Client: The target is a nucleotidyltransferase from Bdellovibrionales, possibly just one domain, and the binder is a nanobody.

Target: MSQTLESIKNLLRDHSDALSQFKVAKLYIFGSFAKGYASEKSDIDILVEFLPDAKIGFFEFLNLQYALEDILKRKVDLVSKDGIHPALKNQILDEAVDVA

Starting design: QVQLVESGGGLVQAGGSLRLSCAASGSISDFSAIGWYRQAPGKQRELVAAILRSGATIYADSVKGRFTISRDNAKNTVYLQMNSLKPGDTAVYYCNLLKGLMADAPEYWGQGTQVTVSS

How does it sit?

Consultant: Structures and binding effects here are all computational predictions, with nothing measured. Numbering is sequential along each chain, not by an antibody scheme.

In the binder's CDR2 loop, Arg53 forms salt bridges with target Asp43 and Asp77, while Ser54 hydrogen-bonds to target Ser32, Ser42 and Asp45. CDR1's Ser32 also bonds to target Asp77. In CDR3, Leu101 rests against target Phe30, Asp77 and Val79, and the backbones of Leu101 and Ala103 pair with those of target His85 and Gly83. Framework Tyr37 and Leu47 cover target Ala87.

Client: Which way does affinity move with alanine 50 to arginine and serine 54 to asparagine, both in CDR2?

Consultant: Downward, by prediction. Where alanine only grazed target Leu88, Arg50 packs against it and bonds to the target's Ala87 backbone. Asn54 keeps the bond to target Asp45 but loses those to Ser32 and Ser42, and binder Tyr37 leaves target Ala87. These losses may outweigh the gains.

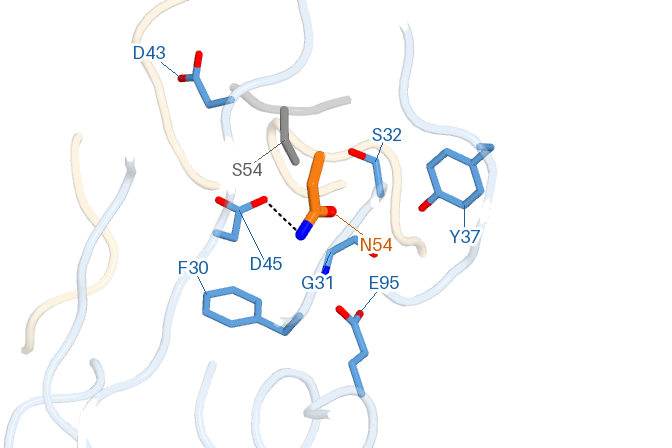
Serine 54 to asparagine near target Gly31, Ser32 and Asp45, with the old side chain gray, the new one orange and target residues blue. These views use one predicted model apiece and draw its polar contacts as dashes; some don't hold up in repeat predictions, and the text doesn't count them.

Client: If threonine 57 to glutamine, leucine 101 to histidine and methionine 102 to threonine were the only differences, would binding remain the same?

Consultant: No, it is predicted to fall steeply, and no reliable pose emerges. CDR2's Thr57 made backbone hydrogen bonds with target Lys35 and Tyr37, while Met102 lay against target Val79, Ser80 and Gly83. Making both Leu101 and Met102 more polar may spoil CDR3's hydrophobic packing.

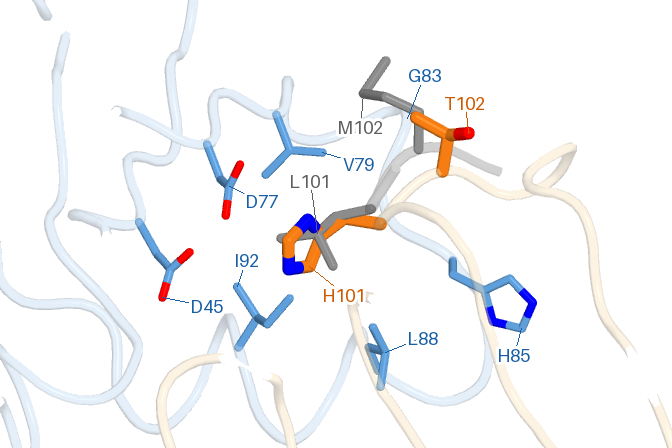
Leucine 101 to histidine and methionine 102 to threonine near target Asp77, Val79 and Gly83.

Client: Is a candidate with leucine 52 to phenylalanine, threonine 57 to arginine and tyrosine 59 to leucine a poorer binder than the start?

Consultant: Yes, poorer in prediction, with an uncertain placement. In CDR2, Leu52 packed against target Phe30, Thr57 held target Lys35 and Tyr37, and Tyr59 brushed target Gln91. The larger side chains at 52 and 57 may crowd the loop.

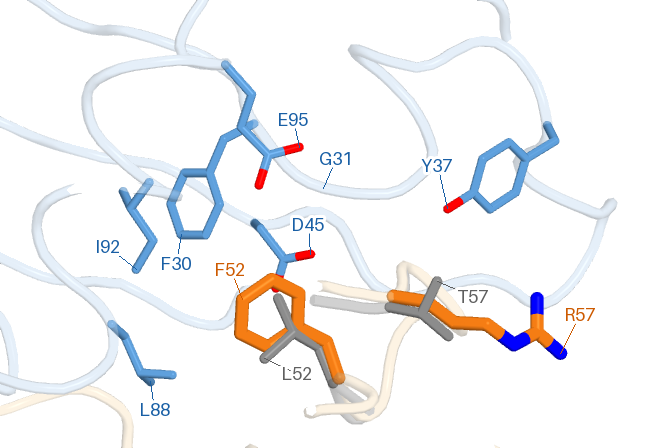
Leucine 52 to phenylalanine and threonine 57 to arginine near target Phe30 and Tyr37.

Client: Up, down or flat for leucine 52 to isoleucine, isoleucine 58 to threonine and leucine 101 to proline?

Consultant: Far down, as modelled, with no dependable pose. Threonine offers less nonpolar surface than CDR2's Ile58 laid against target Gln91, and isoleucine reshapes the contact with target Phe30. Proline lacks a backbone NH, which could break position 101's pairing with target His85.

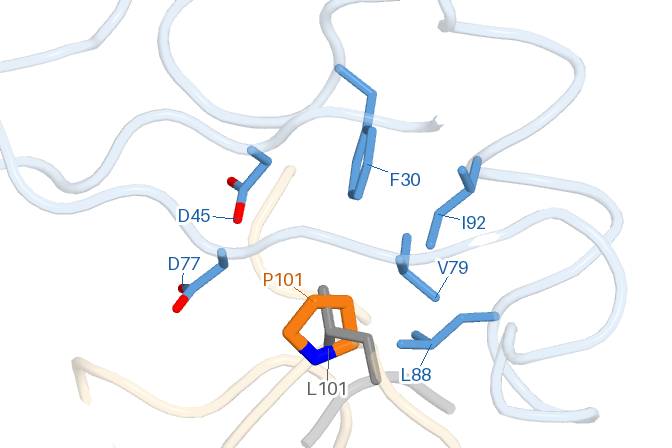
Leucine 101 to proline near target Phe30, Asp77 and Val79.

Client: Do threonine 57 to aspartate, leucine 101 to histidine and methionine 102 to glutamine do anything to binding?

Consultant: Yes, they are expected to weaken it, and the pose is unresolved. Histidine may be a poor substitute for leucine against target Phe30 and Val79, but the residues meeting target Lys35 and Ser80 change too, so no single cause stands out.

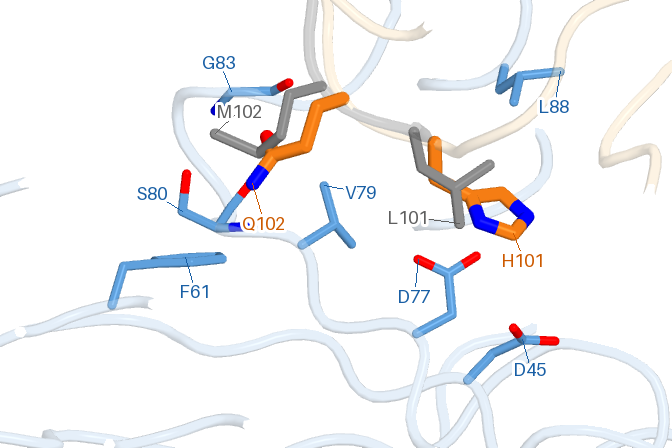
Leucine 101 to histidine and methionine 102 to glutamine near target Phe61, Val79 and Ser80.

Client: Where does affinity go with serine 32 to glutamate and serine 54 to asparagine?

Consultant: Sharply downward in the prediction, with no trustworthy pose. These binder serines bonded to target Asp77 and Asp45 respectively. A hydroxyl can donate a hydrogen bond to aspartate, whereas glutamate would probably be repelled.

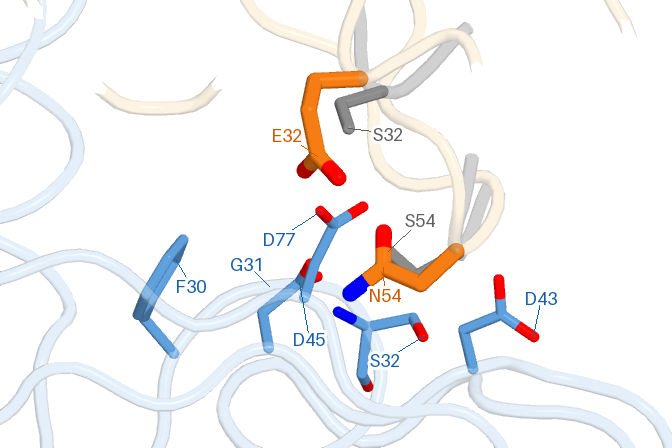
Serine 32 to glutamate and serine 54 to asparagine, overlaid on the earlier pose near target Asp43, Asp45 and Asp77.

Client: Would binding stay the same with leucine 52 to isoleucine, glycine 55 to aspartate and isoleucine 58 to leucine, all in CDR2?

Consultant: No, computed binding drops heavily, and the placement is unclear. Gly55 only skimmed target Tyr37, while Leu52 and Ile58 met target Phe30 and Gln91. Leucine and isoleucine differ only in branching, so shape may matter here, though the added charge clouds that reading.

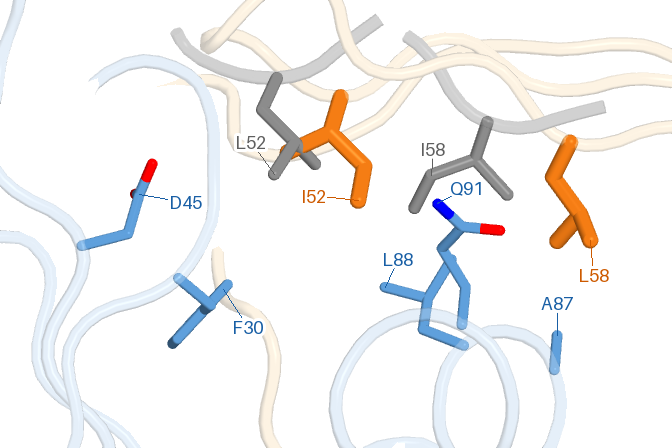
Leucine 52 to isoleucine and isoleucine 58 to leucine near target Phe30 and Gln91.

Client: Do aspartate 30 to serine, alanine 33 to valine and isoleucine 34 to methionine, in CDR1, make a poorer binder?

Consultant: No, a better predicted binder, and this becomes the best design so far. Ala33 hardly reached target Leu88, but valine's two extra methyl groups let it pack there. Positions 30 and 34 make no lasting target contact before or after. The hydrophobic contact is a plausible reason, though the three replacements are not separated.

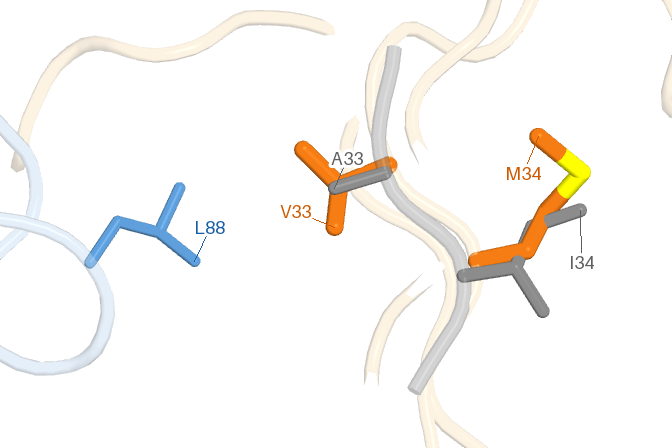
Alanine 33 to valine and isoleucine 34 to methionine, with target Leu88.

Client: Building on that, is it up, down or flat for glycine 55 to serine and glutamate 107 to tyrosine?

Consultant: Down, by a large predicted margin. Ser55 grazes target Tyr37 just as glycine did, and CDR3's Tyr107 loses glutamate's faint contact with target His85. Such small contact changes do not explain the drop.

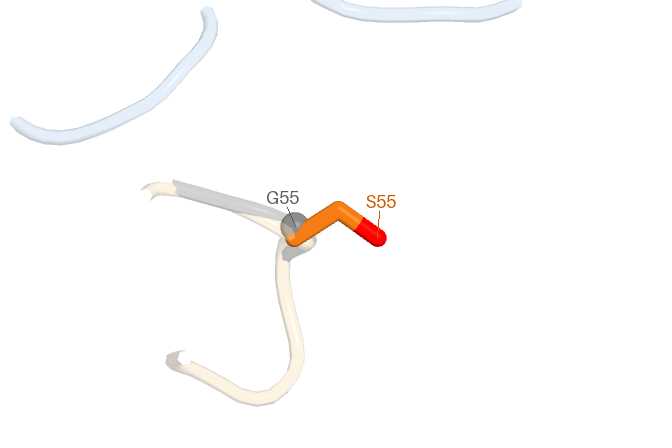
Glycine 55 to serine, with no target residue close enough to draw.

Client: Is there any effect from serine 54 to histidine, leucine 101 to lysine and glutamate 107 to aspartate?

Consultant: Yes, modelled binding is much weaker, with no settled pose. Ser54 fitted against target Asp43 and Asp45, where a ring may be too large. Lysine brings charge to leucine's place beside target Phe30 and Val79, perhaps a cost even with Asp77 nearby. Glu107 was only marginally involved.

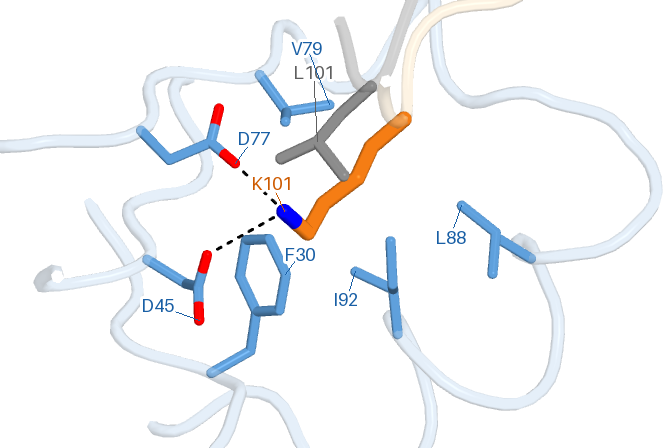
Leucine 101 to lysine near target Phe30, Asp77 and Val79.

Client: Which direction does affinity take with arginine 53 to threonine, alanine 56 to lysine and threonine 57 to aspartate?

Consultant: Steeply downward, the prediction says, and the pose is doubtful. Threonine cannot reproduce Arg53's salt bridges with target Asp43 and Asp77. CDR2's Ala56 sat against target Gly31 and Ser32, so lysine there, with aspartate next door, may also disturb the hold on target Lys35 and Tyr37.

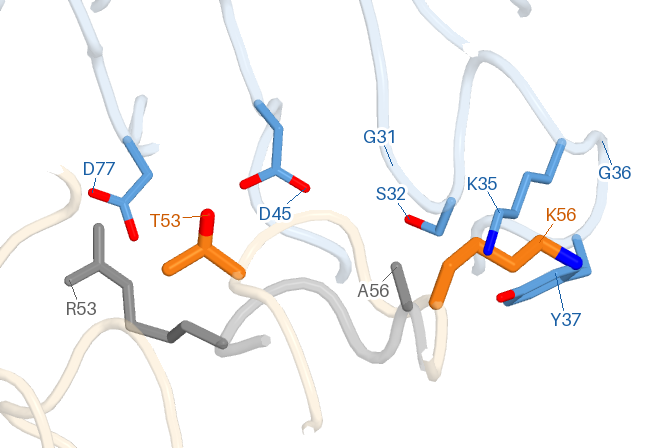
Arginine 53 to threonine and alanine 56 to lysine, overlaid on the earlier pose near target Gly31, Ser32 and Asp77.

Client: With serine 32 to glycine, leucine 52 to glycine and serine 54 to glutamate, would binding match the best design so far?

Consultant: No, it is expected to be far weaker, with no convincing placement. Gly32 lacks the hydroxyl to bond to target Asp77, and Glu54 would face two like charges, target Asp43 and Asp45. Leu52 by now only brushes target Phe30 and Asp45, but glycine could loosen its loop.

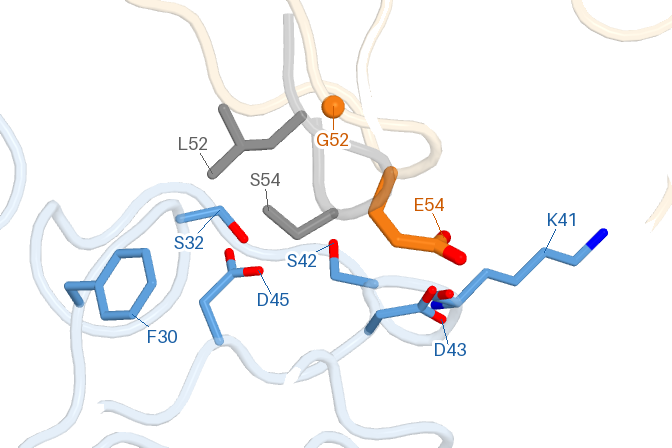
Leucine 52 to glycine and serine 54 to glutamate, overlaid on the earlier pose near target Phe30, Asp43 and Asp45.

Client: Is the candidate with glycine 55 to aspartate, alanine 56 to serine and alanine 103 to isoleucine a poorer binder?

Consultant: No, it is predicted to be about equivalent, and is not carried forward. Ser56 keeps alanine's contacts and adds a hydrogen bond to target Lys35. Ile103 retains the backbone bond to target Gly83 and adds packing there and on Pro86. Asp55 still just skims target Tyr37, while binder Ser54 loses its bond to target Ser42. Gains and losses may cancel.

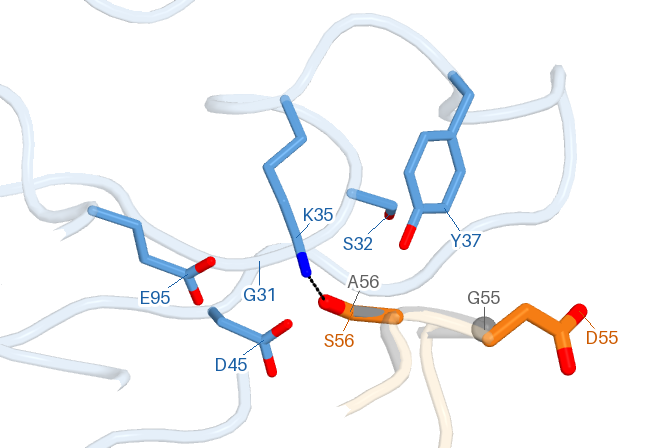
Glycine 55 to aspartate and alanine 56 to serine near target Ser32, Lys35 and Tyr37.

Client: Up, down or flat with valine 33 to phenylalanine, alanine 56 to methionine and methionine 102 to glutamine?

Consultant: Down, as computed. Phe33 still meets target Leu88, Met56 trades target Ser32 for Phe30 and Gln91, and Gln102 gains target Phe61 and hydrogen bonds to Ser80. However, binder Tyr37 and Leu47 leave target Ala87, and Thr57 exchanges its bond to target Lys35 for one to Gln91. The added bulk may shift the nanobody off its seat.

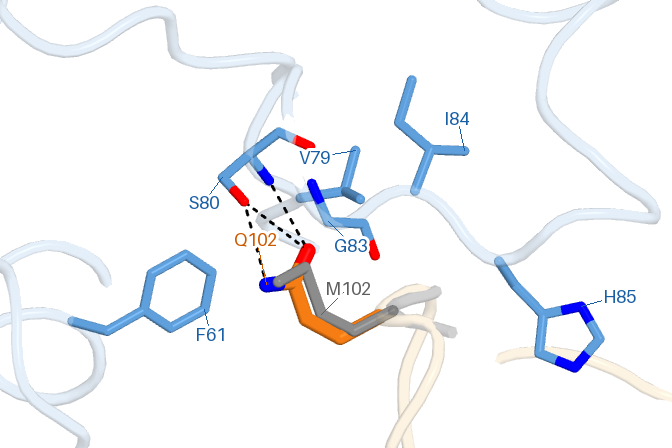
Methionine 102 to glutamine near target Phe61, Val79 and Ser80.

Client: Do serine 32 to glycine, leucine 52 to phenylalanine and alanine 103 to phenylalanine change binding at all?

Consultant: Yes, they greatly weaken predicted binding and leave the pose undetermined. The hydroxyl available to target Asp77 is gone, and two rings must fit near target Phe30 and Gly83. Position 103 has accommodated isoleucine, so bulk there is not necessarily the cause.

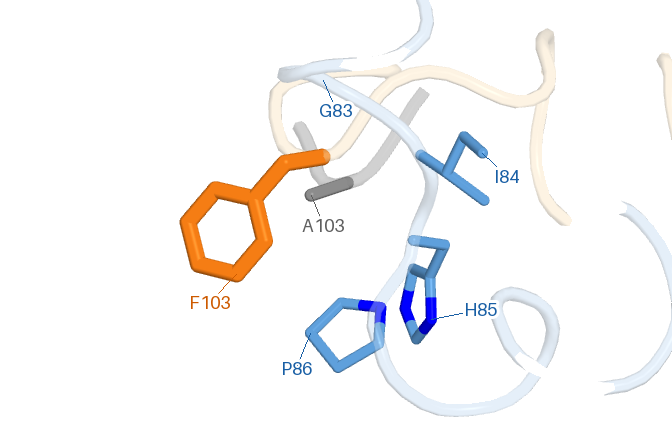
Alanine 103 to phenylalanine near target Gly83, His85 and Pro86.

Client: How does affinity move with serine 32 to isoleucine and leucine 52 to aspartate?

Consultant: Far downward in the model, without a credible pose. Isoleucine has no hydroxyl for target Asp77, and Asp52 puts negative charge where leucine brushed target Phe30 and Asp45. Both probably suit this acidic patch poorly.

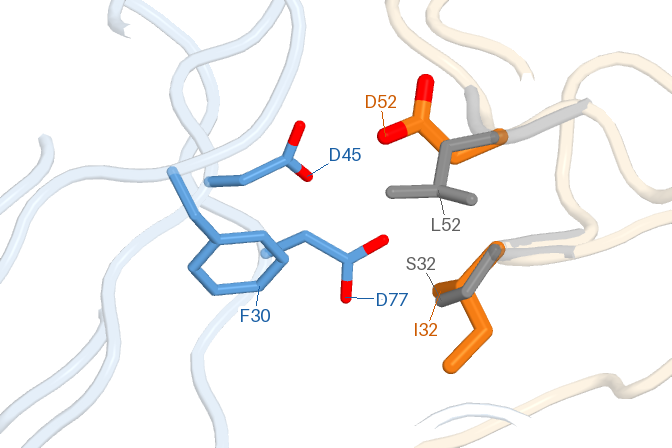
Serine 32 to isoleucine and leucine 52 to aspartate, overlaid on the earlier pose near target Phe30, Asp45 and Asp77.

Client: If glycine 100 to serine and methionine 102 to histidine, in CDR3, were the only differences, would binding remain the same?

Consultant: No, it is predicted to increase, making this the best design so far. His102 keeps methionine's contacts with target Val79 and Gly83, reaches Phe61, and hydrogen-bonds to the Ser80 backbone. Binder Arg53 also gains packing against target Asp77. A polar ring seems suited to this mixed surface, but Ser100, which like glycine makes no persistent contact, might help by steadying the loop.

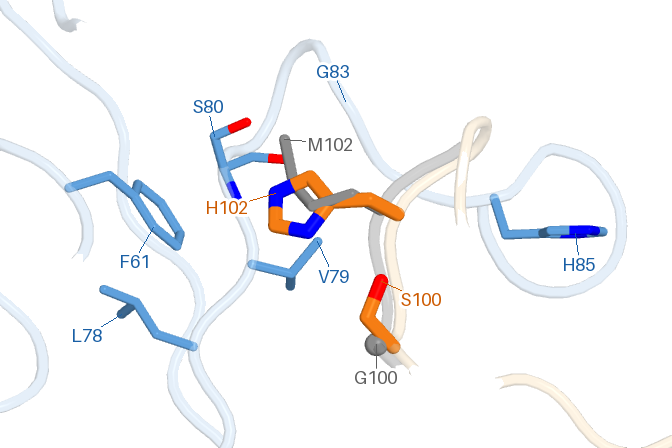
Glycine 100 to serine and methionine 102 to histidine near target Phe61, Val79 and Ser80.

Client: From there, do leucine 98 to glutamine and leucine 101 to asparagine give a poorer binder?

Consultant: Yes, much poorer by prediction, with no firm pose. CDR3's Leu98 lay against target His85, and Leu101 against target Phe30 and Val79. Amides prefer water or hydrogen-bond partners, so they likely replace that packing badly.

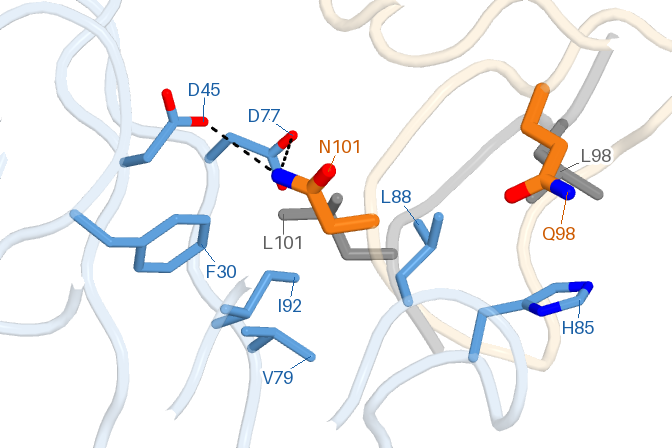
Leucine 98 to glutamine and leucine 101 to asparagine near target Phe30, Val79 and His85.

Client: Up, down or flat for serine 54 to glutamine, leucine 101 to phenylalanine and alanine 103 to leucine?

Consultant: Strongly down, as modelled, and the placement is unreliable. All three grow: Ser54 beside target Asp43 and Asp45, Leu101 beside target Phe30, and Ala103 at the backbone bond to target Gly83. Crowding is plausible, so being hydrophobic may not suffice at 101.

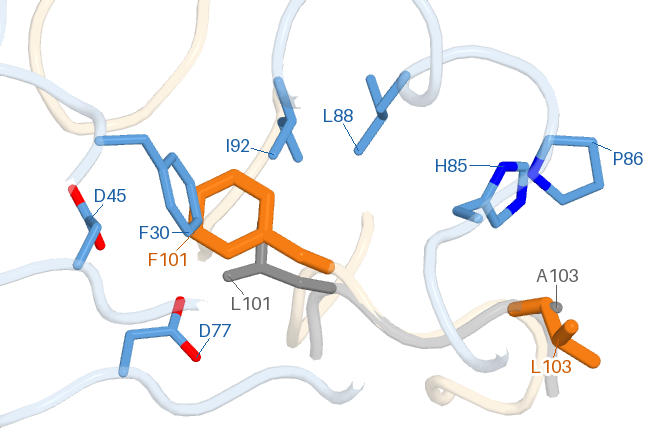
Leucine 101 to phenylalanine and alanine 103 to leucine near target Phe30, His85 and Pro86.

Client: Which design is best overall?

Consultant: The one carrying Ser30, Val33, Met34, Ser100 and His102. It is predicted to bind far better than the start, with moderate confidence in its interface.

Final design: QVQLVESGGGLVQAGGSLRLSCAASGSISSFSVMGWYRQAPGKQRELVAAILRSGATIYADSVKGRFTISRDNAKNTVYLQMNSLKPGDTAVYYCNLLKSLHADAPEYWGQGTQVTVSS

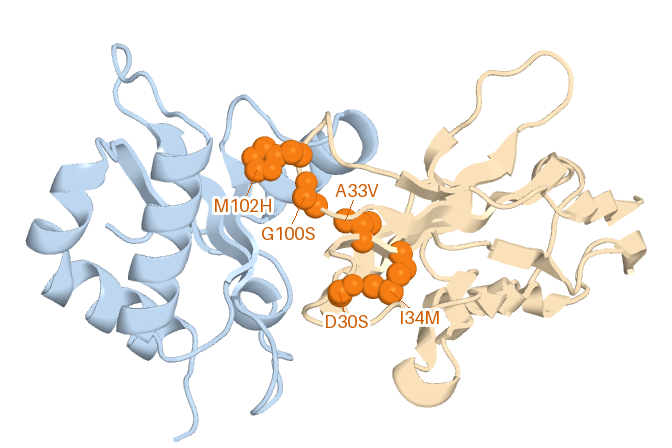
The final complex, with the target pale blue, the binder pale orange and side chains that differ from the start as orange spheres.

Client: What does this target want from a binder?

Consultant: Replacements always come in groups here, so each preference is an inference. The predictions favor positive Arg53 and small hydroxyl-bearing Ser32 and Ser54 against the target's Asp43, Asp45 and Asp77. They favor leucine at 101 against target Phe30 and Val79, leucine at 98 on target His85, a modest hydrophobe such as valine at 33 against target Leu88, and histidine at 102 between target Phe61 and Ser80.

They also favor keeping Leu52, Thr57 and Ile58, CDR3's backbone pairing with target Gly83 and His85, and the framework's cover of target Ala87. Avoid negative charge facing the aspartates, larger side chains at 54, polar residues or proline at 101, and bulk that gains new contacts at the expense of established ones.